# Fitting a minibinder to the loops of a nicotinamidase

A phenylalanine just beyond a cluster of prolines is the landmark of our site, a surface of loops rich in glycines and acidic residues. The target is nicotinamidase from Brachybacterium, and the binder has 94 residues. Every structure and effect on binding here is computed, not measured in a laboratory.

Target: MSARMLIIVDVQNDFCEGGALGVDGGAGVAARIAEQVRRAGDQYDRILASRDWHRGDTDNGGHFATPPTEPDFVGTWPVHCVADTPGAAFHPEMEDLAAELSERLEVVHKGRGAPGYSALEGTVIATGESVQELIAGGGWERIEVVGLAYDFCVRATALGAAEVVGPANASACVDTDAQVRVLRTLTAAVHPDAVGRLERELVAGGVSVVDG

Starting binder: MLVEFYKEVALDPRDKDLKKAPRYILLGKRVDSETETVNVSIFYLKEPGYNIFIQVFEGFKVLAEESEILPDDDYTLEELVEIAKELADELVAR

This is the structural model for those sequences.
């Protein structure tokens, strides 16, 4: 089996400039992902695009902080990506890409009543498929992870995917040939000064980090 | 004044410079309401500059929100806080 998957994590308005959790470089990441997929997306058997799809009436399992509690931007956050709001919509570059790919781009929702950092917690909305089960069952030669934010949802998704593919990924040990890769130029971090530590953690967890 | 801000928090205590700090947060409440609260985040992004993000809540429900983006020039933190407070009043008045 030589199936290839791309997971585009959370390229949503609230994670881009002007949003509730705007990440420096978020709009640029959206544009670069769209360009990469247009140029080379035919290599993938599955393309998943995840979205945080939080409830607007709870703290989503301790994820949101509202007054009188201030968010700490480590484990608690301002309200963001509430289902069916403009903040939860894909960035326009991603919306354009999704329209071009039609059913080839499969939308995943996560974080309904929970923090939902990993896309593996999500469900393909068209089919109800669990992303974790899809990854576990697929015999994937390669899973590539891009999107926002590098040090949170991308991190959690890449490490989660590596754990699920387990024995085959562990046996790879080679940075450039690991089954799970992050294409780091197609990511942006909340805490850019800690990216070195993040990349060491990813490699230790069996994830290759490449420039994309 | 329609919003009383009772707390201001710098998320990095070294942060006399927003360009190095992750966020500056103001917590407030609507003066004429028992339940409406306000959160303001002021932060710097290299492109397009300073972002002021304001949310008005009833519990966890967002009643209104607004983003104001200011160019990467000429602002002190004190000026940004005053702009944010004016925008919060305007948002609540709608």
């Amino acid at each position: 089996m030589s199936a290839r998957m791309l997971i585009i994590v959370d390229v949503q308005n609230d994670f881009c400039e002007g949003g509730a959790l705007g990440v420096d470089g978020g709009a640029g990441v959206a544009a670069r992902i769209a360009e990469q997929v247009r140029r080379a997306g035919d290599q993938y058997d599955r393309i998943l695009a995840s979205r945080d799809w939080h409830r607007g009436d709870t703290d989503n399992g301790g994820h949101f902080a509202t007054p009188p509690t201030e968010p700490d931007f480590v484990g608690t956050w301002p309200v963001h990506c509430v289902a069916d709001t403009p903040g939860a919509a894909f960035h326009p570059e991603m919306e354009d890409l999704a329209a071009e790919l039609s059913e080839r781009l499969e939308v995943v929702h996560k974080g309904r009543g929970a923090p939902g950092y990993s896309a593996l917690e999500g469900t393909v909305i068209a089919t109800g498929e669990s992303v974790q089960e899809l990854i576990a069952g697929g015999g994937w030669e390669r899973i590539e992870v891009v999107g926002l934010a590098y040090d949170f949802c991308v991190r959690a998704t890449a490490l989660g995917a590596a754990e699920v593919v387990g024995p085959a990924n562990a046996s790879a040990c080679v940075d450039t040939d690991a089954q799970v890769r992050v294409l780091r130029t197609l990511t942006a971090a909340v805490h850019p000064d800690a990216v070195g530590r993040l990349e060491r953690e990813l490699v230790a967890g069996g994830v290759s980090v490449v420039d994309g | 004044m329609l919003v009383e801000f009772y707390k201001e928090v710098a998320l990095d205590p070294r942060d006399k410079d927003l360009k190095k700090a992750p966020r500056y947060i103001l917590l407030g409440k609507r003066v004429d309401s028992e339940t409406e609260t306000v959160n303001v985040s002021i932060f710097y992004l290299k492109e397009p500059g300073y972002n002021i993000f304001i949310q008005v809540f009833e519990g966890f429900k967002v009643l209104a929100e607004e983003s104001e983006i200011l160019p990467d020039d000429d602002y002190t933190l004190e000026e940004l806080v005053e702009i944010a407070k004016e925008l919060a009043d305007e948002l609540v008045a709608r």

Each variant adds substitutions to the running best, initially this starting binder.

## 1. E47I and S67Q

Binder Glu47 grazes target Glu17 and Asp24, while Ser67 hydrogen-bonds to the backbone of target Gly18. The pair makes predicted binding much weaker. No reliable pose emerges; perhaps glutamine is too long for serine's bond.

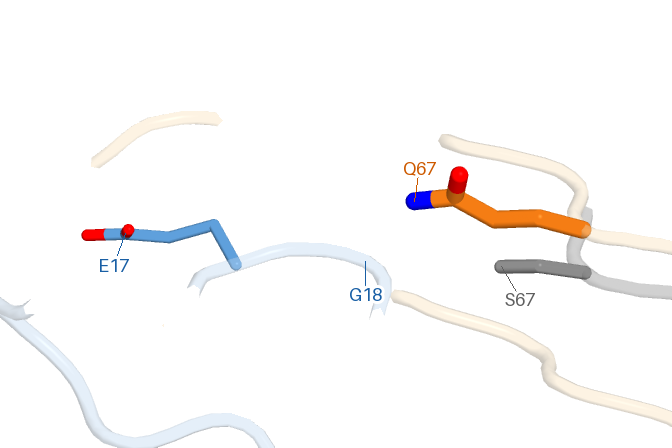
S67Q near target Glu17 and Gly18, with the old side chain gray, the new orange and the target blue. Each close-up shows one of several predicted models, with close polar atoms joined by dashes; a bond that most other predictions lack is treated as absent in the text.

## 2. I25Y and K61Y

Binder Ile25 rests on target Phe73, and Lys61 brushes target Gly56. On its own, this pair appears to disfavor modelled binding strongly. The binder cannot be placed confidently, possibly because a tyrosine crowds the interface.

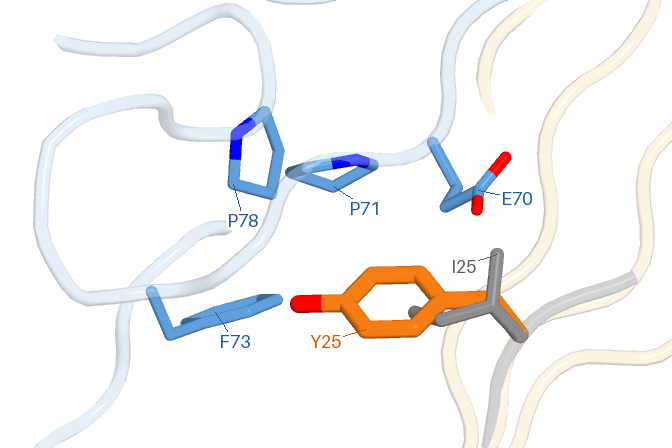
I25Y, overlaid on the earlier pose, near target Pro71 and Phe73.

## 3. L27W and K46Y

Binder Leu27 touches target Pro68 and Glu70; Lys46 meets target Asp24 through packing and a backbone hydrogen bond. For the complex, this change sharply reduces predicted affinity. Trp27 contacts target Pro67 and Pro68, and Tyr46 keeps only the backbone bond. Binder Thr37 and Asn39 lose Pro67, so tryptophan may displace its neighbors.

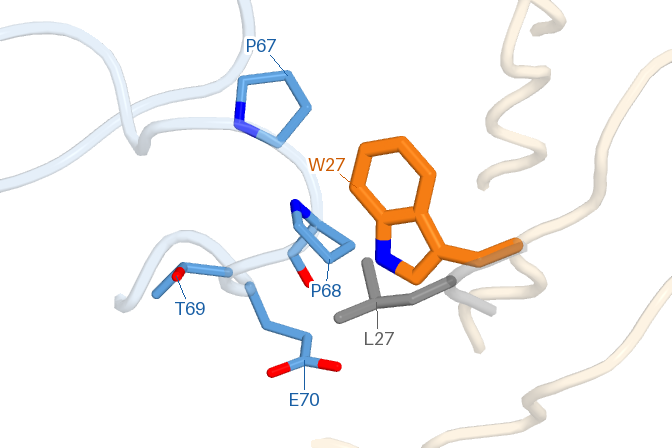
L27W beside target Pro67, Pro68 and Glu70.

## 4. K7H and G28E

Binder Lys7 forms a salt bridge with target Glu70, and Gly28 skims target Pro67. The modelled interface afterward is plausibly far less stable. No dependable pose results; trading positive charge for negative probably suits this acidic site poorly.

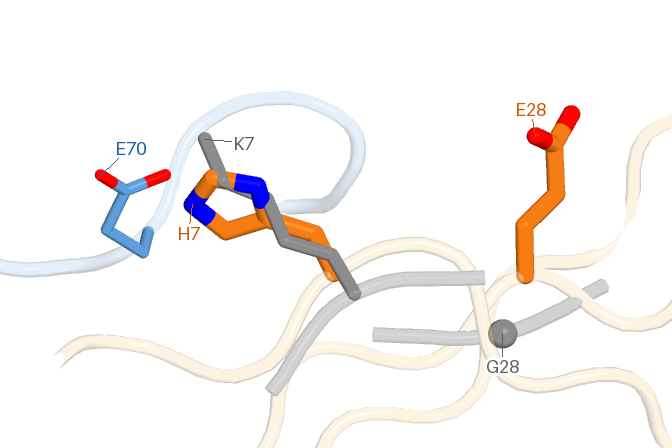
K7H and G28E, overlaid on the earlier pose, with target Glu70.

## 5. T37D and N39D

Binder Thr37 and Asn39 both lean on target Pro67. Two aspartates make predicted binding far weaker. The pose is uncertain, but a proline offers little to repay stripping water from carboxylates.

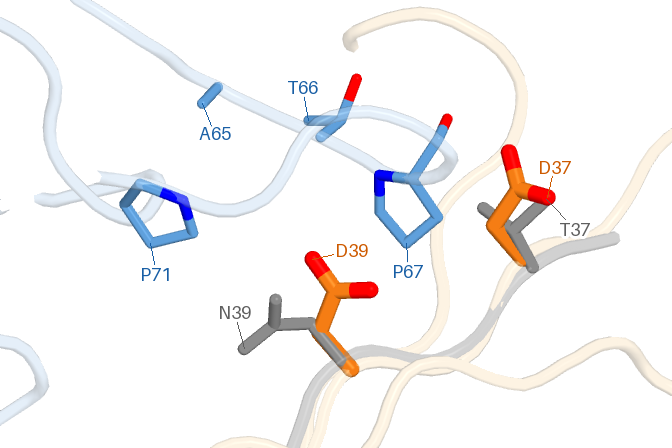
T37D and N39D, overlaid on the earlier pose, near target Pro67 and Pro71.

## 6. V9K, N39Y and E47K

Binder Val9 touches target Glu70, Asn39 touches target Pro67, and Glu47 hardly reaches target Glu17 and Asp24. Taken together, the substitutions appear to favor predicted binding, and all enter the running best. Lys9 gains a salt bridge to target Glu70, Tyr39 spans target Pro67, Pro71 and Pro78, and Lys47 stays peripheral. Charge pairing and aromatic packing against prolines may both contribute.

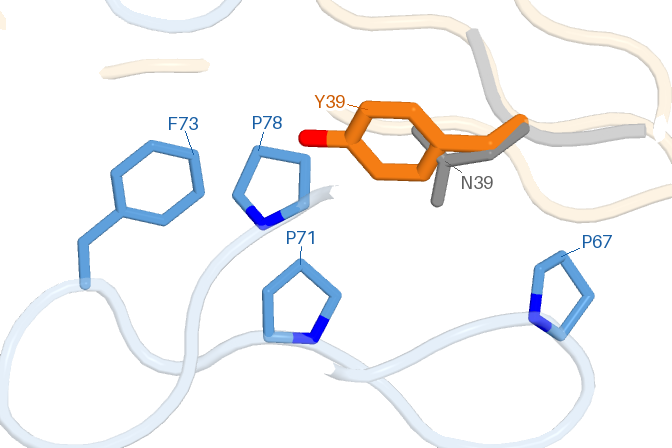
N39Y among target Pro67, Pro71, Phe73 and Pro78.

## 7. G28T and F60Y

Binder Gly28 grazes target Pro67; Phe60 nestles against target Asp57, Thr58, Asp59, Phe64 and Thr66. This variant is predicted to reduce affinity greatly. Without a trustworthy pose, contacts cannot tell us why.

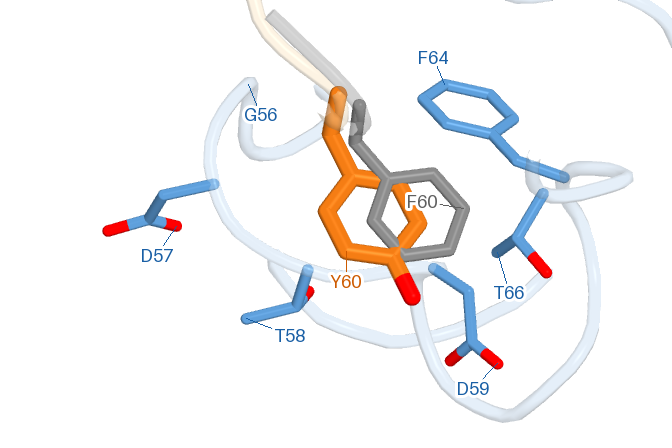
F60Y near target Asp57, Asp59 and Phe64.

## 8. R23A and F43D

Binder Arg23 lies against target Phe73 and hydrogen-bonds to target Gly22's backbone; Phe43 brushes target Gly19 and Gly22. The computed interface is plausibly much less stable. No convincing pose appears, perhaps reflecting lost arginine contacts or added negative charge.

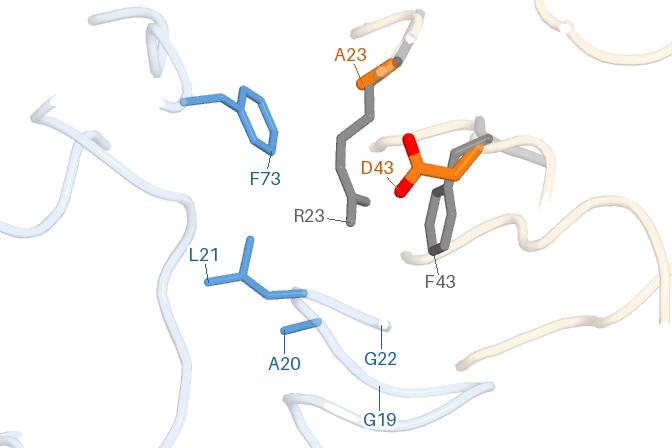
R23A and F43D near target Gly19, Gly22 and Phe73.

## 9. F43Q and F57L

Binder Phe43 skims target Gly19 and Gly22, while Phe57 covers target Thr66, Pro67 and Val79. These substitutions make predicted binding stronger, and we carry both forward. Gln43 hydrogen-bonds to target Gly22's backbone, Leu57 keeps only target Val79, and binder Tyr6 and Lys7 pick up target Pro68. An amide likely suits exposed backbone, though we cannot apportion credit.

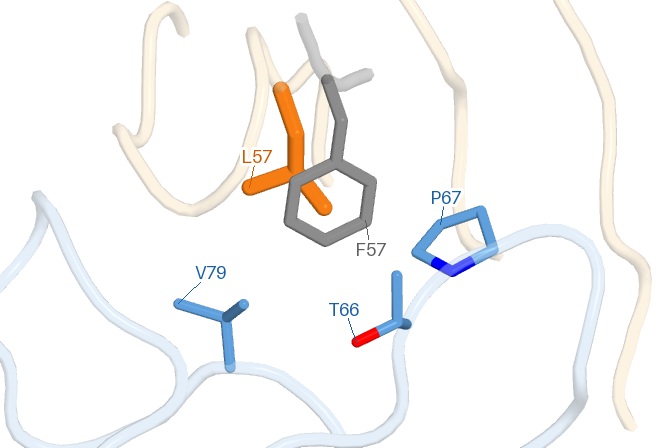
F57L beside target Thr66, Pro67 and Val79.

## 10. Y39Q, L45A and F60Y

Binder Tyr39 touches target Pro71 and Pro78, Leu45 meets target Glu17 and Asp24, and Phe60 sits around target Phe64 and Val79. As a set, the substitutions appear to disfavor modelled binding heavily. Gln39 trades target Pro78 for Pro67, Ala45 loses target Glu17, and Tyr60 loses target Val79. Thinner packing is a possible cause.

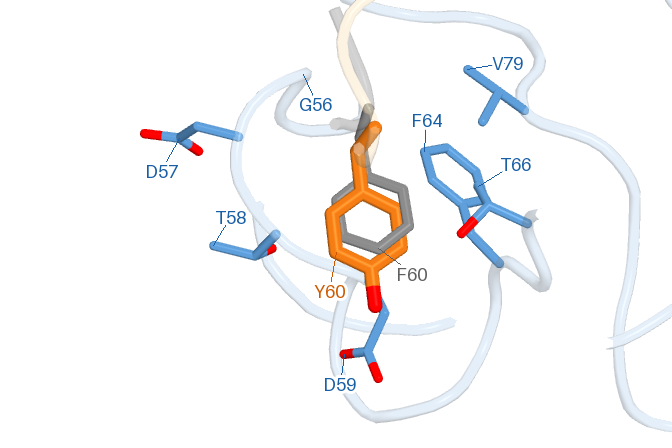
F60Y with target Thr58, Phe64 and Val79.

## 11. Y6V, R23N and Q55F

Binder Tyr6 touches target Pro68, Arg23 touches target Phe73, and Gln55 hydrogen-bonds to target Val79's backbone. For the complex, the predicted affinity loss is large. Val6 has no steady contact, Asn23 retains target Phe73, and Phe55 lies against target Ala20 and Val79. That packing may not replace the lost hydrogen bond and proline contact.

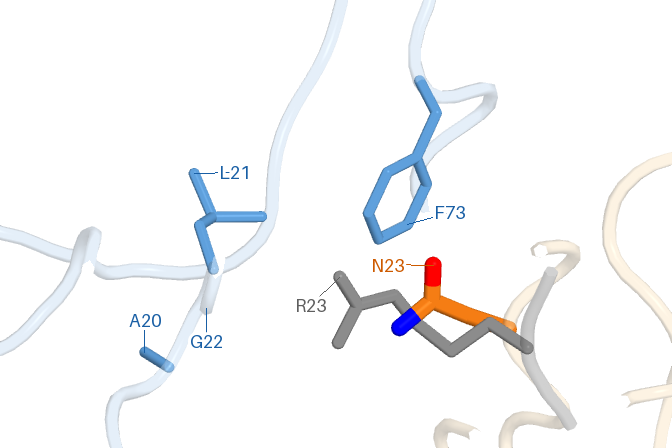
R23N near target Gly22 and Phe73.

## 12. Y39I and F60V

Binder Tyr39 rests on target Pro71 and Pro78, and Phe60 on the patch around target Phe64. The modelled interface is plausibly about as stable as before, so the running best stands. Ile39 contacts target Pro67 and Pro71; Val60 contacts target Asp57, Thr58 and Asp59. Smaller hydrophobic side chains seem adequate here.

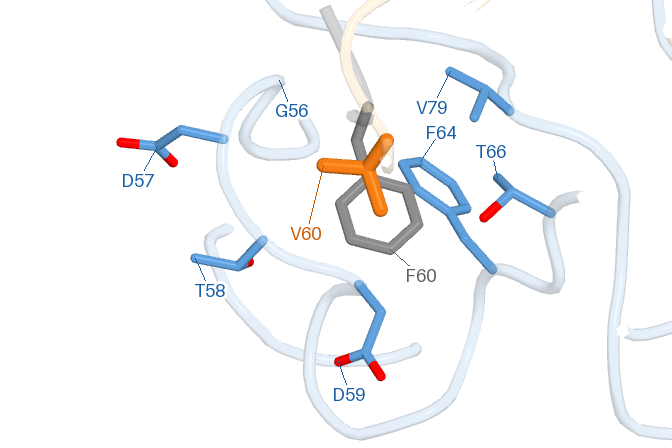
F60V beside target Asp57, Thr58 and Asp59.

## 13. R23L and L27E

Binder Arg23 leans on target Phe73, and Leu27 on target Glu70. The pair makes predicted binding weaker. Both contacts survive, but Glu27 brings its negative charge close to target Glu70, suggesting repulsion. Losing arginine's charge may add to the cost.

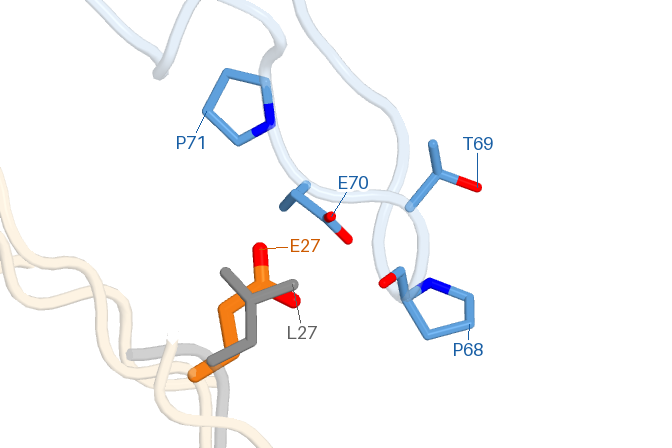
L27E near target Pro68 and Glu70.

## 14. N51V and F53Y

Binder Asn51 touches target Gly18, while Phe53 covers target Gly19 and Ala20. By itself, this pair appears neutral for predicted binding and is not kept. Val51 scarcely reaches target Gly18, but Tyr53 preserves the ring's contacts, which may explain the tolerance.

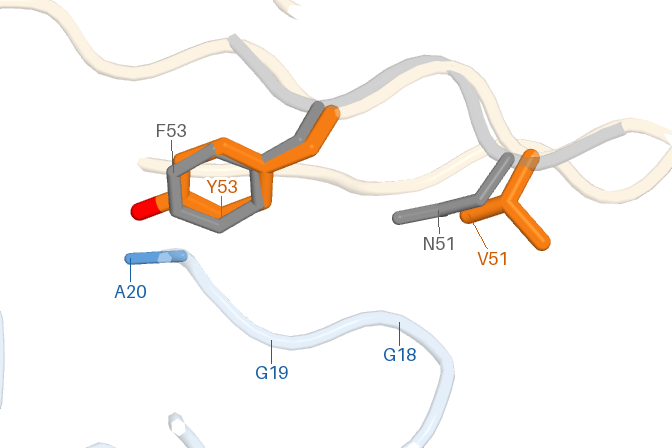
N51V and F53Y against target Gly18, Gly19 and Ala20.

## 15. F53Y and F60I

Binder Phe53 lies over target Gly19 and Ala20, and Phe60 beside target Phe64 and its neighbors. This variant is roughly affinity-neutral in prediction, leaving the running best unchanged. Tyr53 holds the same partners, and Ile60 exchanges target Val79 for Asp57, apparently preserving enough packing.

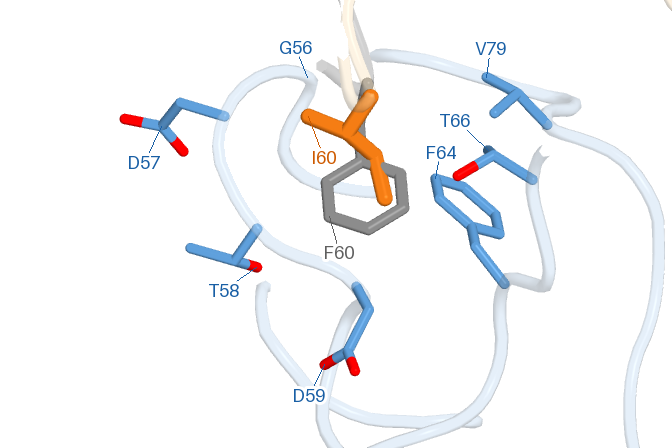
F60I among target Asp57, Phe64 and Val79.

## 16. Y39W, K46R and F53Q

Binder Tyr39 meets target Pro71 and Pro78, Lys46's backbone bonds to target Asp24, and Phe53 covers target Gly19 and Ala20. The resulting computed interface is plausibly far less stable. Trp39 adds target Phe73 and Arg46 adds a salt bridge to target Asp24, while Gln53 loses target Gly19. Tryptophan's bulk or the missing ring at binder position 53 may outweigh those gains.

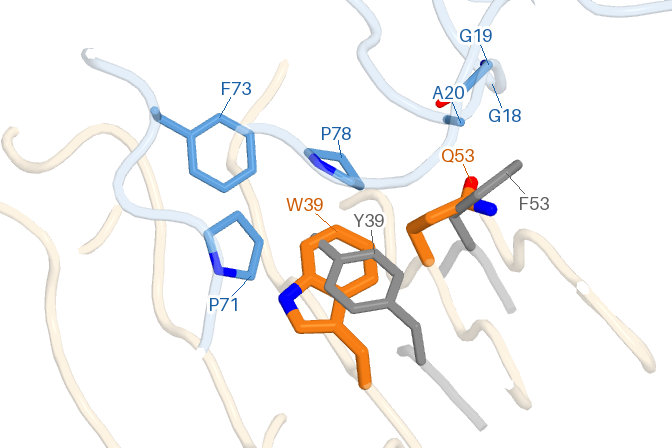
Y39W and F53Q with target Gly19, Ala20, Phe73 and Pro78.

## 17. Y6V, K7R and L45R

Binder Tyr6 touches target Pro68, Lys7 bonds to target Pro68 and Glu70, and Leu45 rests on target Glu17 and Asp24. The trio makes predicted binding weaker. Arg7 keeps both bonds, but Val6 disengages, Arg45 loses target Glu17, and binder Gln43 loses its hydrogen bond. Extra positive charge apparently cannot compensate.

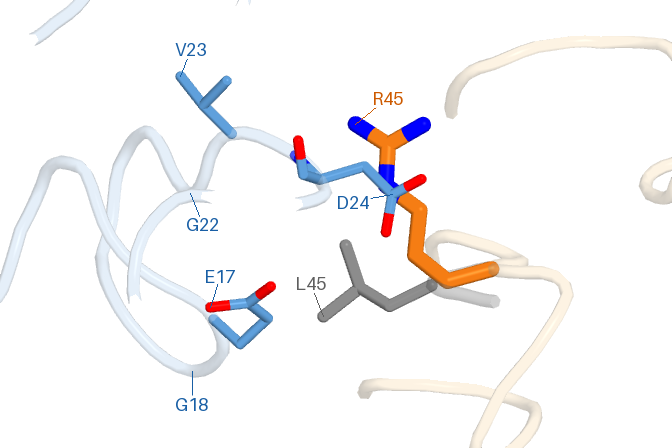
L45R near target Glu17, Gly22 and Asp24.

## 18. T37S and P48L

Binder Thr37 grazes target Pro67, and Pro48 sits against target Glu17. Taken together, the substitutions appear to favor modelled binding, and both are kept. Ser37 settles onto target Pro67, Leu48 retains target Glu17, and binder Leu27 gains target Pro67 and Pro68. A closer fit to the prolines may be responsible, though neither substitution is tested alone.

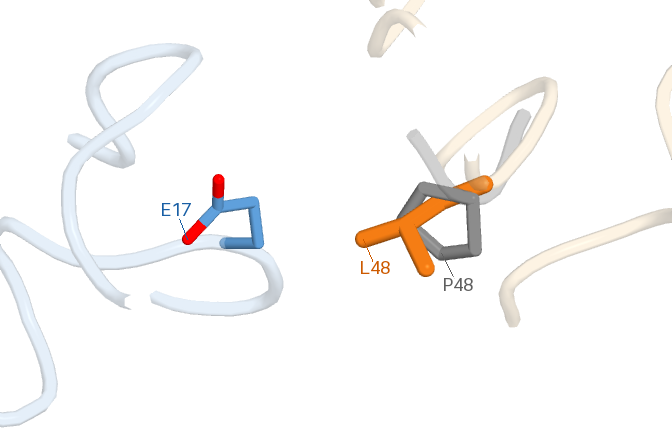
P48L beside target Glu17.

## What this target wants

That last variant is the overall best, carrying V9K, T37S, N39Y, F43Q, E47K, P48L and F57L. Its interface is confidently modelled, and its predicted binding far exceeds the starting design's.

Final binder: MLVEFYKEKALDPRDKDLKKAPRYILLGKRVDSETESVYVSIQYLKKLGYNIFIQVLEGFKVLAEESEILPDDDYTLEELVEIAKELADELVAR

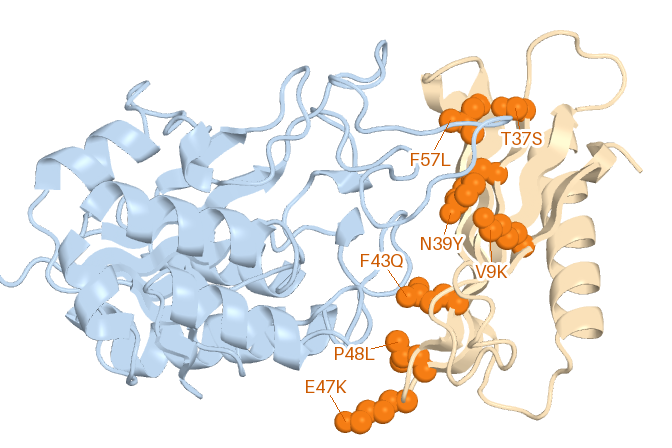
The final complex, with the target pale blue, the binder pale orange and substituted side chains as orange spheres.

The predictions favor binder lysines at 7 and 9 facing target Glu70, with binder Leu11, Arg23 and Ile25 around target Phe73. Along the target's prolines they favor binder Tyr6, Leu27, a small Ser37, and tyrosine or isoleucine at 39.

Exposed target backbone appears to suit hydrogen bonds from binder Arg23, Gln43, Gln55 and Ser67. The favored packing uses binder leucines at 45, 48 and 57, an aromatic ring at 53, and phenylalanine, isoleucine or valine at 60.

The predictions discourage acidic residues at binder positions 27, 28, 37, 39 and 43, tryptophan against the prolines, tyrosine at 25 or 60, and replacing Tyr6, Arg23 or Leu45. Because every variant combines substitutions, each preference remains an inference.